# Shaping an antibody against a yeast thioredoxin

A bulky tryptophan sits just before the paired cysteines of thioredoxin from Rhodotorula toruloides, the target in this tutorial. The binder is an antibody Fv, and its starting version has no reliable modelled position on the target. All structures and binding effects here are computed predictions and should not be mistaken for laboratory measurements.

Target sequence: MTVKVIKDWMGFQNAIHGEKPAIIEFNATWCGPCKSMAPLFAELSDDPAHSSLDFFVCDIDVNEQAAQEVGIRTVPAFMVFKEMTKLEEVMGAQPAALKRLVETHAKA

Starting binder: VH: QVQLQQSGAELVKPGASVKLSCKASGYTSEVDLYYWVKQRPGQGLEWIGEILPYNGDTNFNEKFKSKATLTVDKSSSTAYMQLSSLTSEDSAVYYCTRWDEREYWGQGTLVTVSA VL: DIQMTQSPASLSVSVGETVTITCRASENIGKSLAWYQQKQGKSPQLLVYATSKLADGVPSRFSGSGSGTQYSLKINSLQSEDFGSYYCQHMSEDTITFGGGTKLEIK

The predicted pose of the binder on its target:
Amino acid sequence: MTVKVIKDWMGFQNAIHGEKPAIIEFNATWCGPCKSMAPLFAELSDDPAHSSLDFFVCDIDVNEQAAQEVGIRTVPAFMVFKEMTKLEEVMGAQPAALKRLVETHAKA
Amino acid sequence: QVQLQQSGAELVKPGASVKLSCKASGYTSEVDLYYWVKQRPGQGLEWIGEILPYNGDTNFNEKFKSKATLTVDKSSSTAYMQLSSLTSEDSAVYYCTRWDEREYWGQGTLVTVSA
Amino acid sequence: DIQMTQSPASLSVSVGETVTITCRASENIGKSLAWYQQKQGKSPQLLVYATSKLADGVPSRFSGSGSGTQYSLKINSLQSEDFGSYYCQHMSEDTITFGGGTKLEIK
């Protein structure tokens, strides 16, 4: 599985409207903790046990409208969406919380 | 809150090696990036490199690739930097830095290389 | 590699004055520009990240701006505790680069 890149507002809309739940990592190029979390996020996306989730990354400086719409105040942030509804989020570089977030929503 | 405690000052001879430590205490996440910075007396800051404790991945400033070796002991929350083949150019204060929800800096370790 | 050119190298000013320090990148770095303050004998401390965002606890007399290759740190109404050295920094995916520094001295 590959983490998909959200490039613009339409891409963000498509990610949250998908039939599968989507987990989106909001990041920025200036964000050291985002660098530390990227390998874990990629590993989680490659695990076949999590194939029921779509994994996305969304740069908040490239996607300002999406960042404003979801209310991003810090990076990294991880949010799970299903049918346009935010189900749960993890703010900050919290590996255990991210793993639990993915496991919880991969079962749905 | 995180605190970074660096090892004490080192006085070493040219050609030797030194291993500096940086112990994190307080609440730390399971994965926090460490990076190291060099500052020679009266001069600016130079990034040496970084290590990700989660998987041991490193990135280095090319200038320091053959000079510095970075390791981490996750069980003790301690990062290490070994500097090899020391010369007078290596005399500096060395800082460790850790990024969690905010940036934390250690107090620095003075390394003096003297014949 | 990206080079960061910082100016001036030093500056003598009085309390209450407004100071501007500049940093130029060798190529477009977007918003990925930070500013650090280092007081004599102390570790550096983050002041500004993402070009213009103040770190927690930083007084509002500090402000950052810029885009592309040209960035500035401005200190309005300089206070006695603001003297020291200032560094810009760029972070990319695999490297961190500091500017050469600006020493801010009391006149």

The prefixes H: and L: mark the binder's heavy and light chains, and residues without a prefix belong to the target. Numbering runs sequentially along each chain, not by an antibody scheme. Each variant is built on the running best and compared with it.

## 1. H:L52I/H:D100H

True or false: with H:L52I/H:D100H, the binder is predicted to bind less well than the starting design. False; it is predicted to bind better, and becomes the running best.

The model now settles on a pose. H:I52, in CDR-H2, rests against P39, a nonpolar pairing that suits isoleucine. H:H100, in CDR-H3, replaces a negative charge but makes no lasting contact. The credit cannot be divided between them.

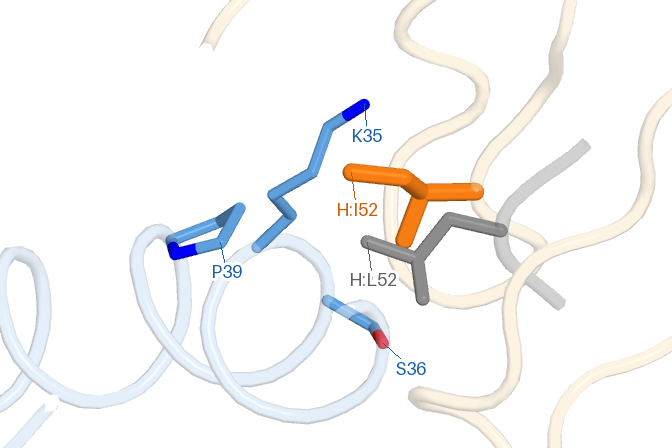
H:L52I near K35, S36 and P39, with the old side chain gray, the new one orange and target residues blue. Dashes in these pictures mark polar contacts in a single prediction; the text follows the consensus of the predictions, so the two can differ.

## 2. H:Y54M/H:D57L/L:S92E

Would H:Y54M/H:D57L/L:S92E be a predicted gain or loss for binding? A large loss, leaving no reliable pose.

In the running best, H:Y54 lies against L40 and E43 and hydrogen-bonds to E43. Methionine has neither its ring nor its hydroxyl, which may matter. H:D57 has no stable contact to lose, while L:S92, in CDR-L3, bonds to K35 through its backbone.

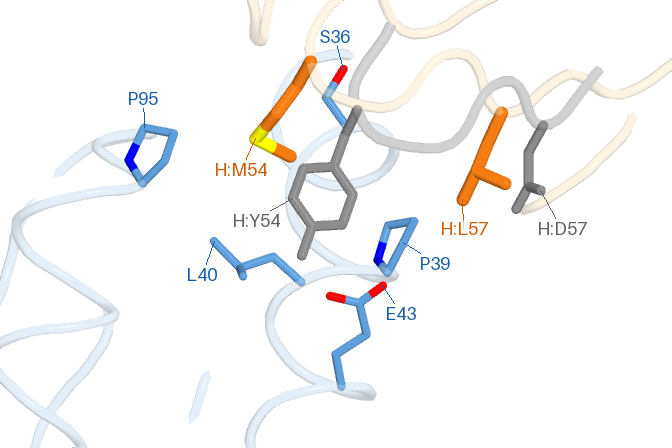
H:Y54M/H:D57L with S36, P39, L40, E43 and P95.

## 3. H:W99F/L:A50F/L:M91Q

Would H:W99F/L:A50F/L:M91Q hurt how this binder sticks to the target? Yes, it is predicted to hurt badly, and the pose is lost.

Three contacts change together: H:W99 on P33, L:A50 on W30 and L:M91 on K35. A smaller ring may cover less proline, phenylalanine may crowd W30, and glutamine is more polar than methionine. Any could be responsible.

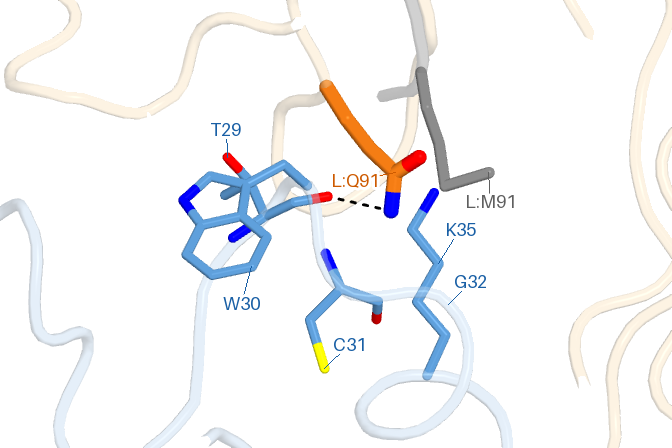
L:M91Q beside T29, W30, C31, G32 and K35.

## 4. H:S29N/L:S32R/L:Y49D

True or false: H:S29N/L:S32R/L:Y49D weakens predicted binding relative to the running best. True, and greatly; the model can no longer place the binder.

H:S29 only grazes P95, but L:S32 in CDR-L1 and the framework residue L:Y49 both lean on W30. Putting two charges beside that largely nonpolar ring, and removing an aromatic partner, is a plausible cause.

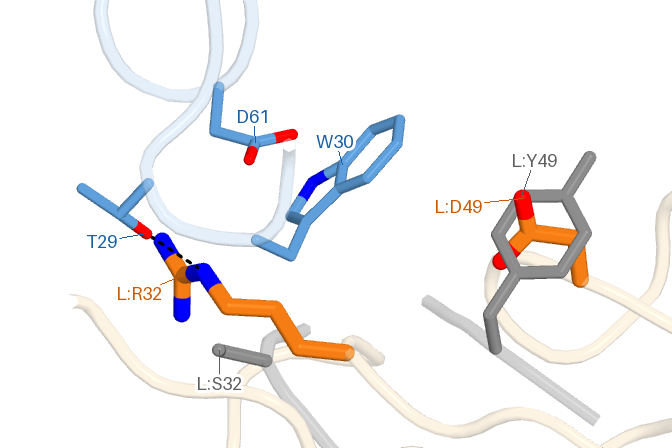
L:S32R/L:Y49D around T29, W30 and D61.

## 5. H:G56D/H:E101Q/L:A55E

Should we expect a gain or a loss from H:G56D/H:E101Q/L:A55E? A predicted gain, and all three mutations carry forward.

None of these loop positions holds a steady target contact before or after. Elsewhere, H:L33 now touches K35. An indirect adjustment of the loops is possible, but the contacts do not establish the cause.

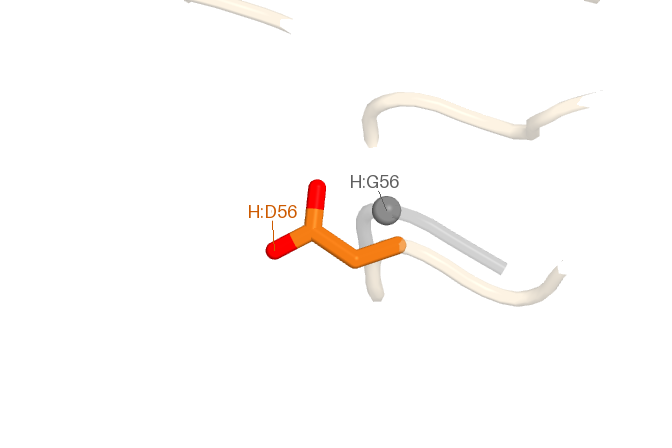
H:G56D, with no target residue close enough to be drawn.

## 6. H:V31T/H:Y54F/L:S32A

Would H:V31T/H:Y54F/L:S32A hurt the binder's modelled grip? Yes, severely, with no dependable pose remaining.

H:V31, in CDR-H1, touches M37 and P95 and bonds to S36 through its backbone. H:Y54 covers P39, L40 and E43, and L:S32 meets W30. Each mutation adds or removes a hydroxyl, including the one that can bond to E43. This variant alone cannot show which matters.

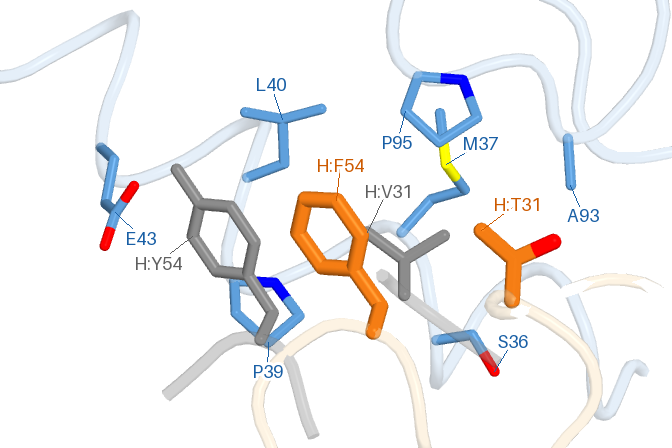
H:V31T/H:Y54F among S36, M37, P39, L40, E43, A93 and P95.

## 7. H:P53T/H:Y54F

True or false: with H:P53T/H:Y54F, predicted binding falls below the running best. False; it improves, and this becomes the running best.

H:F54 gives up the hydrogen bond to E43 but still covers P39, L40 and E43, suggesting that the ring matters more than the hydroxyl. H:T53, like the proline before it, has no stable contact, though it may change the loop's shape. L:M91 gains contact with W30, while H:V31 loses its bond to S36. H:Y54F is evidently tolerable in this company.

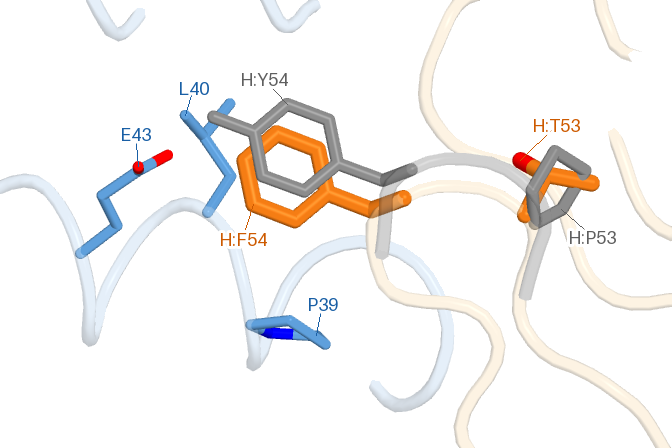
H:P53T/H:Y54F facing P39, L40 and E43.

## 8. H:V31Y/H:I52L/H:F54Y

Is H:V31Y/H:I52L/H:F54Y a gain or a loss in modelled binding? A loss.

H:Y54 regains the bond to E43 but loses the broader packing, and H:L52 merely brushes S36 and P39. H:Y31 keeps L40 and P95 and forms a backbone bond to S36, but lets go of M37. H:E30 also comes away from P95. The added hydrogen bonds apparently do not repay the looser fit.

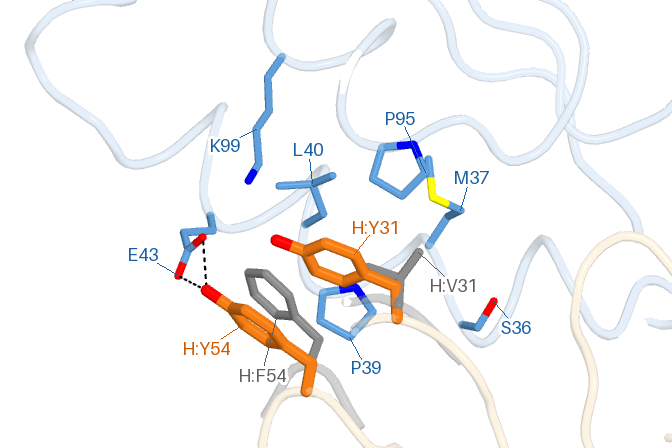
H:V31Y/H:F54Y with S36, M37, P39, L40, E43, P95 and K99.

## 9. H:E30Q/L:M91L

Would H:E30Q/L:M91L hurt binding? Yes, it is predicted to.

H:E30 touches P95 and forms a salt bridge with K99, whereas neutral glutamine keeps neither contact. L:L91 still meets W30 but misses K35, perhaps because leucine lacks methionine's reach. Either loss could contribute.

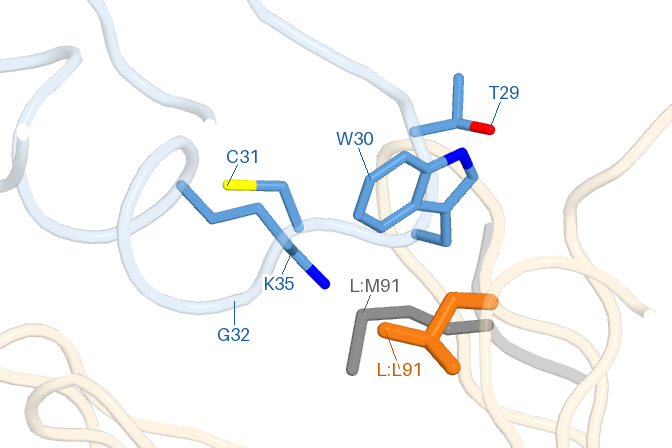
L:M91L next to T29, W30, C31, G32 and K35.

## 10. H:V31W/H:F54N/L:S92D

True or false: H:V31W/H:F54N/L:S92D leaves a poorer predicted binder than the running best. True, by a wide margin, and no convincing pose emerges.

Tryptophan may be too large for the place H:V31 occupies among M37, L40 and P95. Small, polar asparagine seems a poor substitute for H:F54 on P39 and L40. The mutation at L:S92 adds a charge where the backbone bonds to K35.

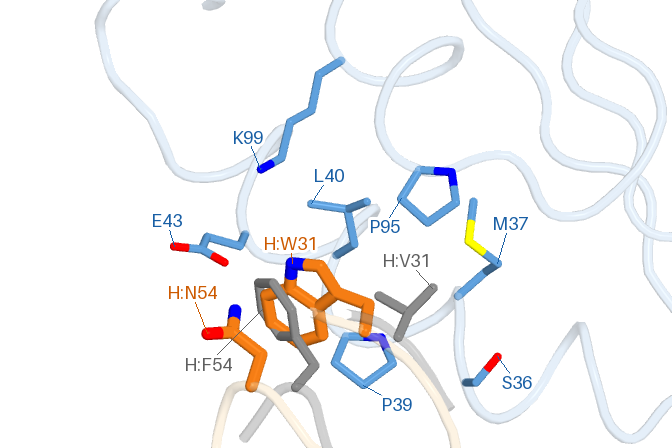
H:V31W/H:F54N near S36, M37, P39, L40, E43, P95 and K99.

## 11. H:E50Q/H:F54W/L:A50V

Would H:E50Q/H:F54W/L:A50V bring a gain or a loss? A heavy predicted loss, with the pose gone.

H:E50 forms a salt bridge with K35, which glutamine cannot do. The other mutations enlarge residues already in contact, H:F54 at P39, L40 and E43, and L:A50 at W30. Lost charge pairing and crowding are both reasonable suspects.

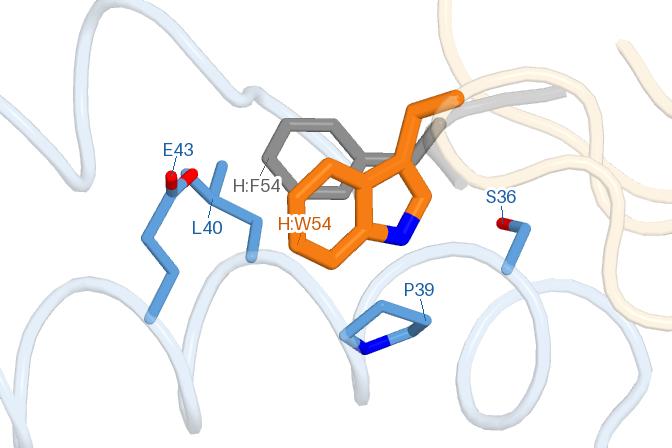
H:F54W laid onto the earlier design's pose, with S36, P39, L40 and E43.

## 12. H:V31I/L:S92W

Would H:V31I/L:S92W hurt the hold on the target? Yes, the prediction is much worse, and the binder's placement becomes uncertain.

Isoleucine adds just one carbon against M37, L40 and P95, while tryptophan adds a whole ring system where L:S92 bonds to K35. Both spots may be short of room, though neither is tested alone.

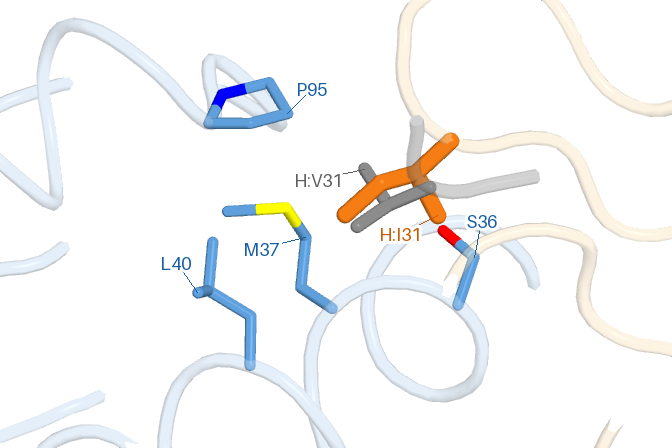
H:V31I beside S36, M37, L40 and P95.

## 13. H:V31T/H:R102F/H:E103L

True or false: with H:V31T/H:R102F/H:E103L, the binder is expected to bind less well than the running best. False; predicted binding improves, and all three mutations are kept.

Threonine is about valine's size, and H:T31 retains M37, L40 and P95 while restoring the backbone bond to S36. The two CDR-H3 positions make no lasting contact before or after, but nearby H:H100 now touches A93 and hydrogen-bonds to its backbone, so the loop may have shifted.

Both H:V31T and H:Y54F have now appeared in improved designs. That casts suspicion on L:S32A in variant 6, although the backgrounds differ.

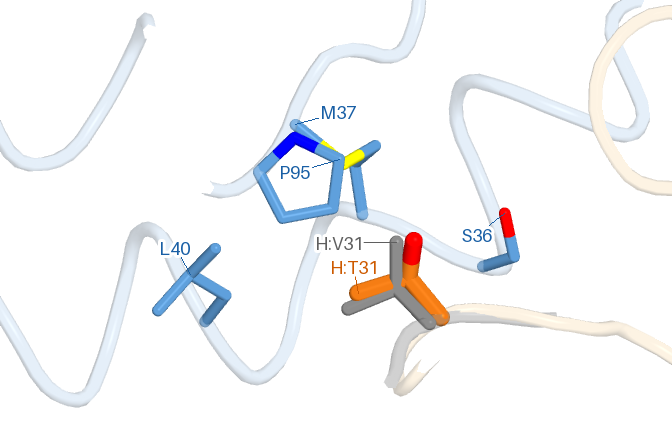
H:V31T with S36, M37, L40 and P95.

## 14. H:I52Q/H:H100M

Does the model count H:I52Q/H:H100M as a gain or a loss for binding? A large loss, without a trustworthy pose.

H:I52 sits against K35, S36 and P39, where polar glutamine may fit poorly. Methionine, meanwhile, lacks the ring nitrogens that let H:H100 bond to the backbone of A93.

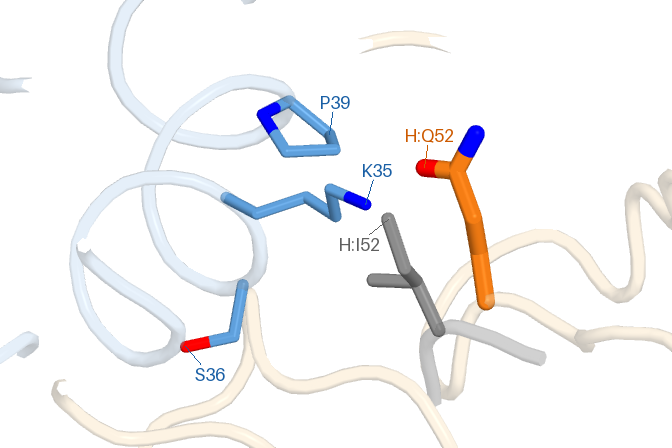
H:I52Q overlaid on the earlier design's pose, near K35, S36 and P39.

## 15. H:N55D/L:D94R

Would H:N55D/L:D94R hurt how the binder sticks? Yes, it is predicted to hurt a great deal, and the pose dissolves.

H:N55 rests on P39, and aspartate would bring a charge to that nonpolar ring. L:D94 only skims K35, but arginine would put like charges near each other. Either could explain the result.

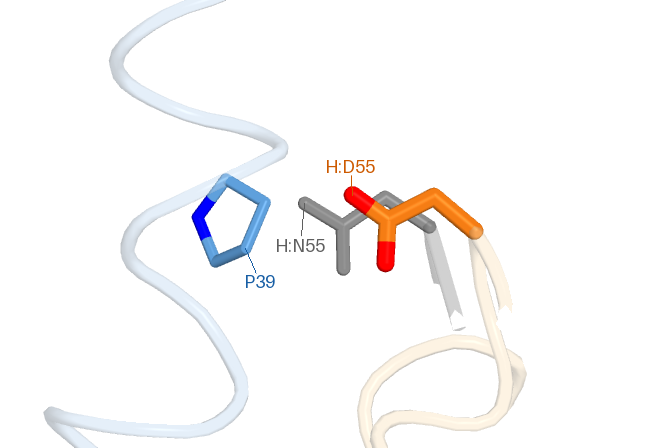
H:N55D placed on the earlier design's pose, beside P39.

## 16. H:H100D/H:Q101F

True or false: H:H100D/H:Q101F lowers predicted binding compared with the running best. True, though a pose survives.

H:D100 loses both the contact and the hydrogen bond with A93, and only brushes P33. H:F101 drops glutamine's faint touch on P33. H:T31 leaves P95 and now bonds to the backbone of S36, in place of the bond from its own backbone. The pattern suggests that histidine helps seat this loop.

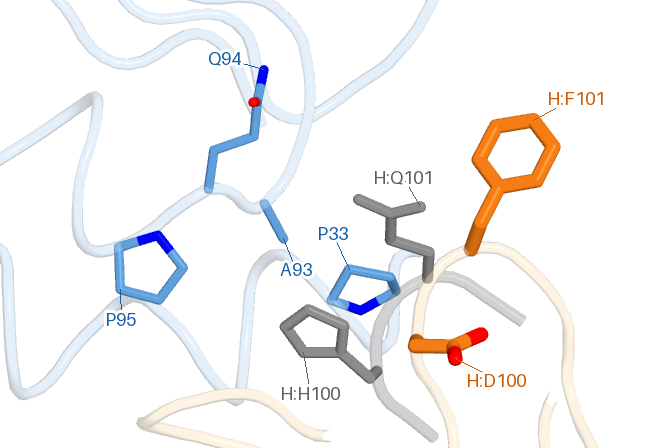
H:H100D/H:Q101F with P33, A93, Q94 and P95.

## 17. H:N55L/L:E93D

Would H:N55L/L:E93D be a gain or a loss for predicted binding? A steep loss, with no reliable pose.

Leucine might seem a good partner for P39, which H:N55 touches, and aspartate preserves the charge of L:E93, whose backbone bonds to K35. The contacts do not explain this outcome, though loop shape may be involved.

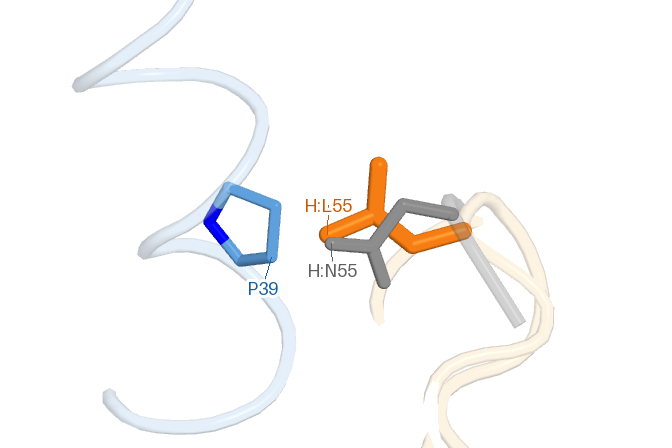
H:N55L superimposed on the earlier design's pose, next to P39.

## What this target wants

The best design is variant 13, which also carries the mutations of variants 1, 5 and 7. It is predicted to bind far better than the start, with a confidently modelled interface.

Final binder: VH: QVQLQQSGAELVKPGASVKLSCKASGYTSETDLYYWVKQRPGQGLEWIGEIITFNDDTNFNEKFKSKATLTVDKSSSTAYMQLSSLTSEDSAVYYCTRWHQFLYWGQGTLVTVSA VL: DIQMTQSPASLSVSVGETVTITCRASENIGKSLAWYQQKQGKSPQLLVYATSKLEDGVPSRFSGSGSGTQYSLKINSLQSEDFGSYYCQHMSEDTITFGGGTKLEIK

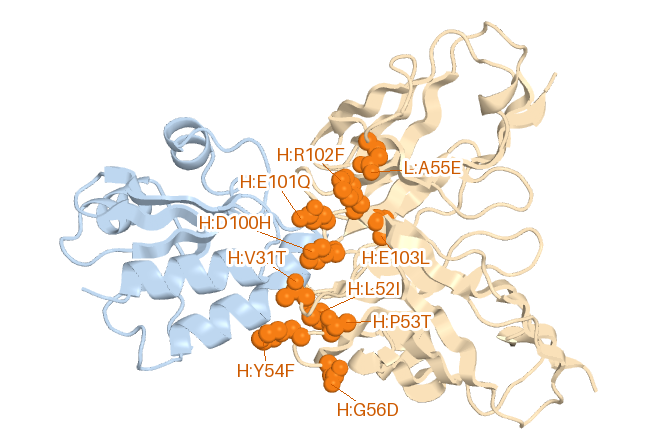
The whole final complex, with the target pale blue, the binder pale orange and side chains that differ from the start as orange spheres.

Around W30, the predictions favor small residues at L:S32 and L:A50, an aromatic L:Y49, and a flexible L:M91 that also reaches K35. That lysine pairs with H:E50, touches H:L33 and bonds to the backbones of L:S92 and L:E93. Two more salt bridges join H:E30 to K99 and L:K31 to D61.

Along the helical surface, they favor compact H:T31 against M37, L40 and P95, branched H:I52 and neutral H:N55 at P39, and the ring of H:F54 across P39, L40 and E43. In CDR-H3, H:W99 covers G32 and P33, while H:H100 supplies a hydrogen bond to A93.

The predictions argue against extra bulk at H:T31, L:A50 or L:S92, new charges beside W30 or P39, neutralizing the salt-bridging glutamates, and trading close packing for a hydrogen bond. Because every variant combines mutations, these preferences remain inferences about each individual position.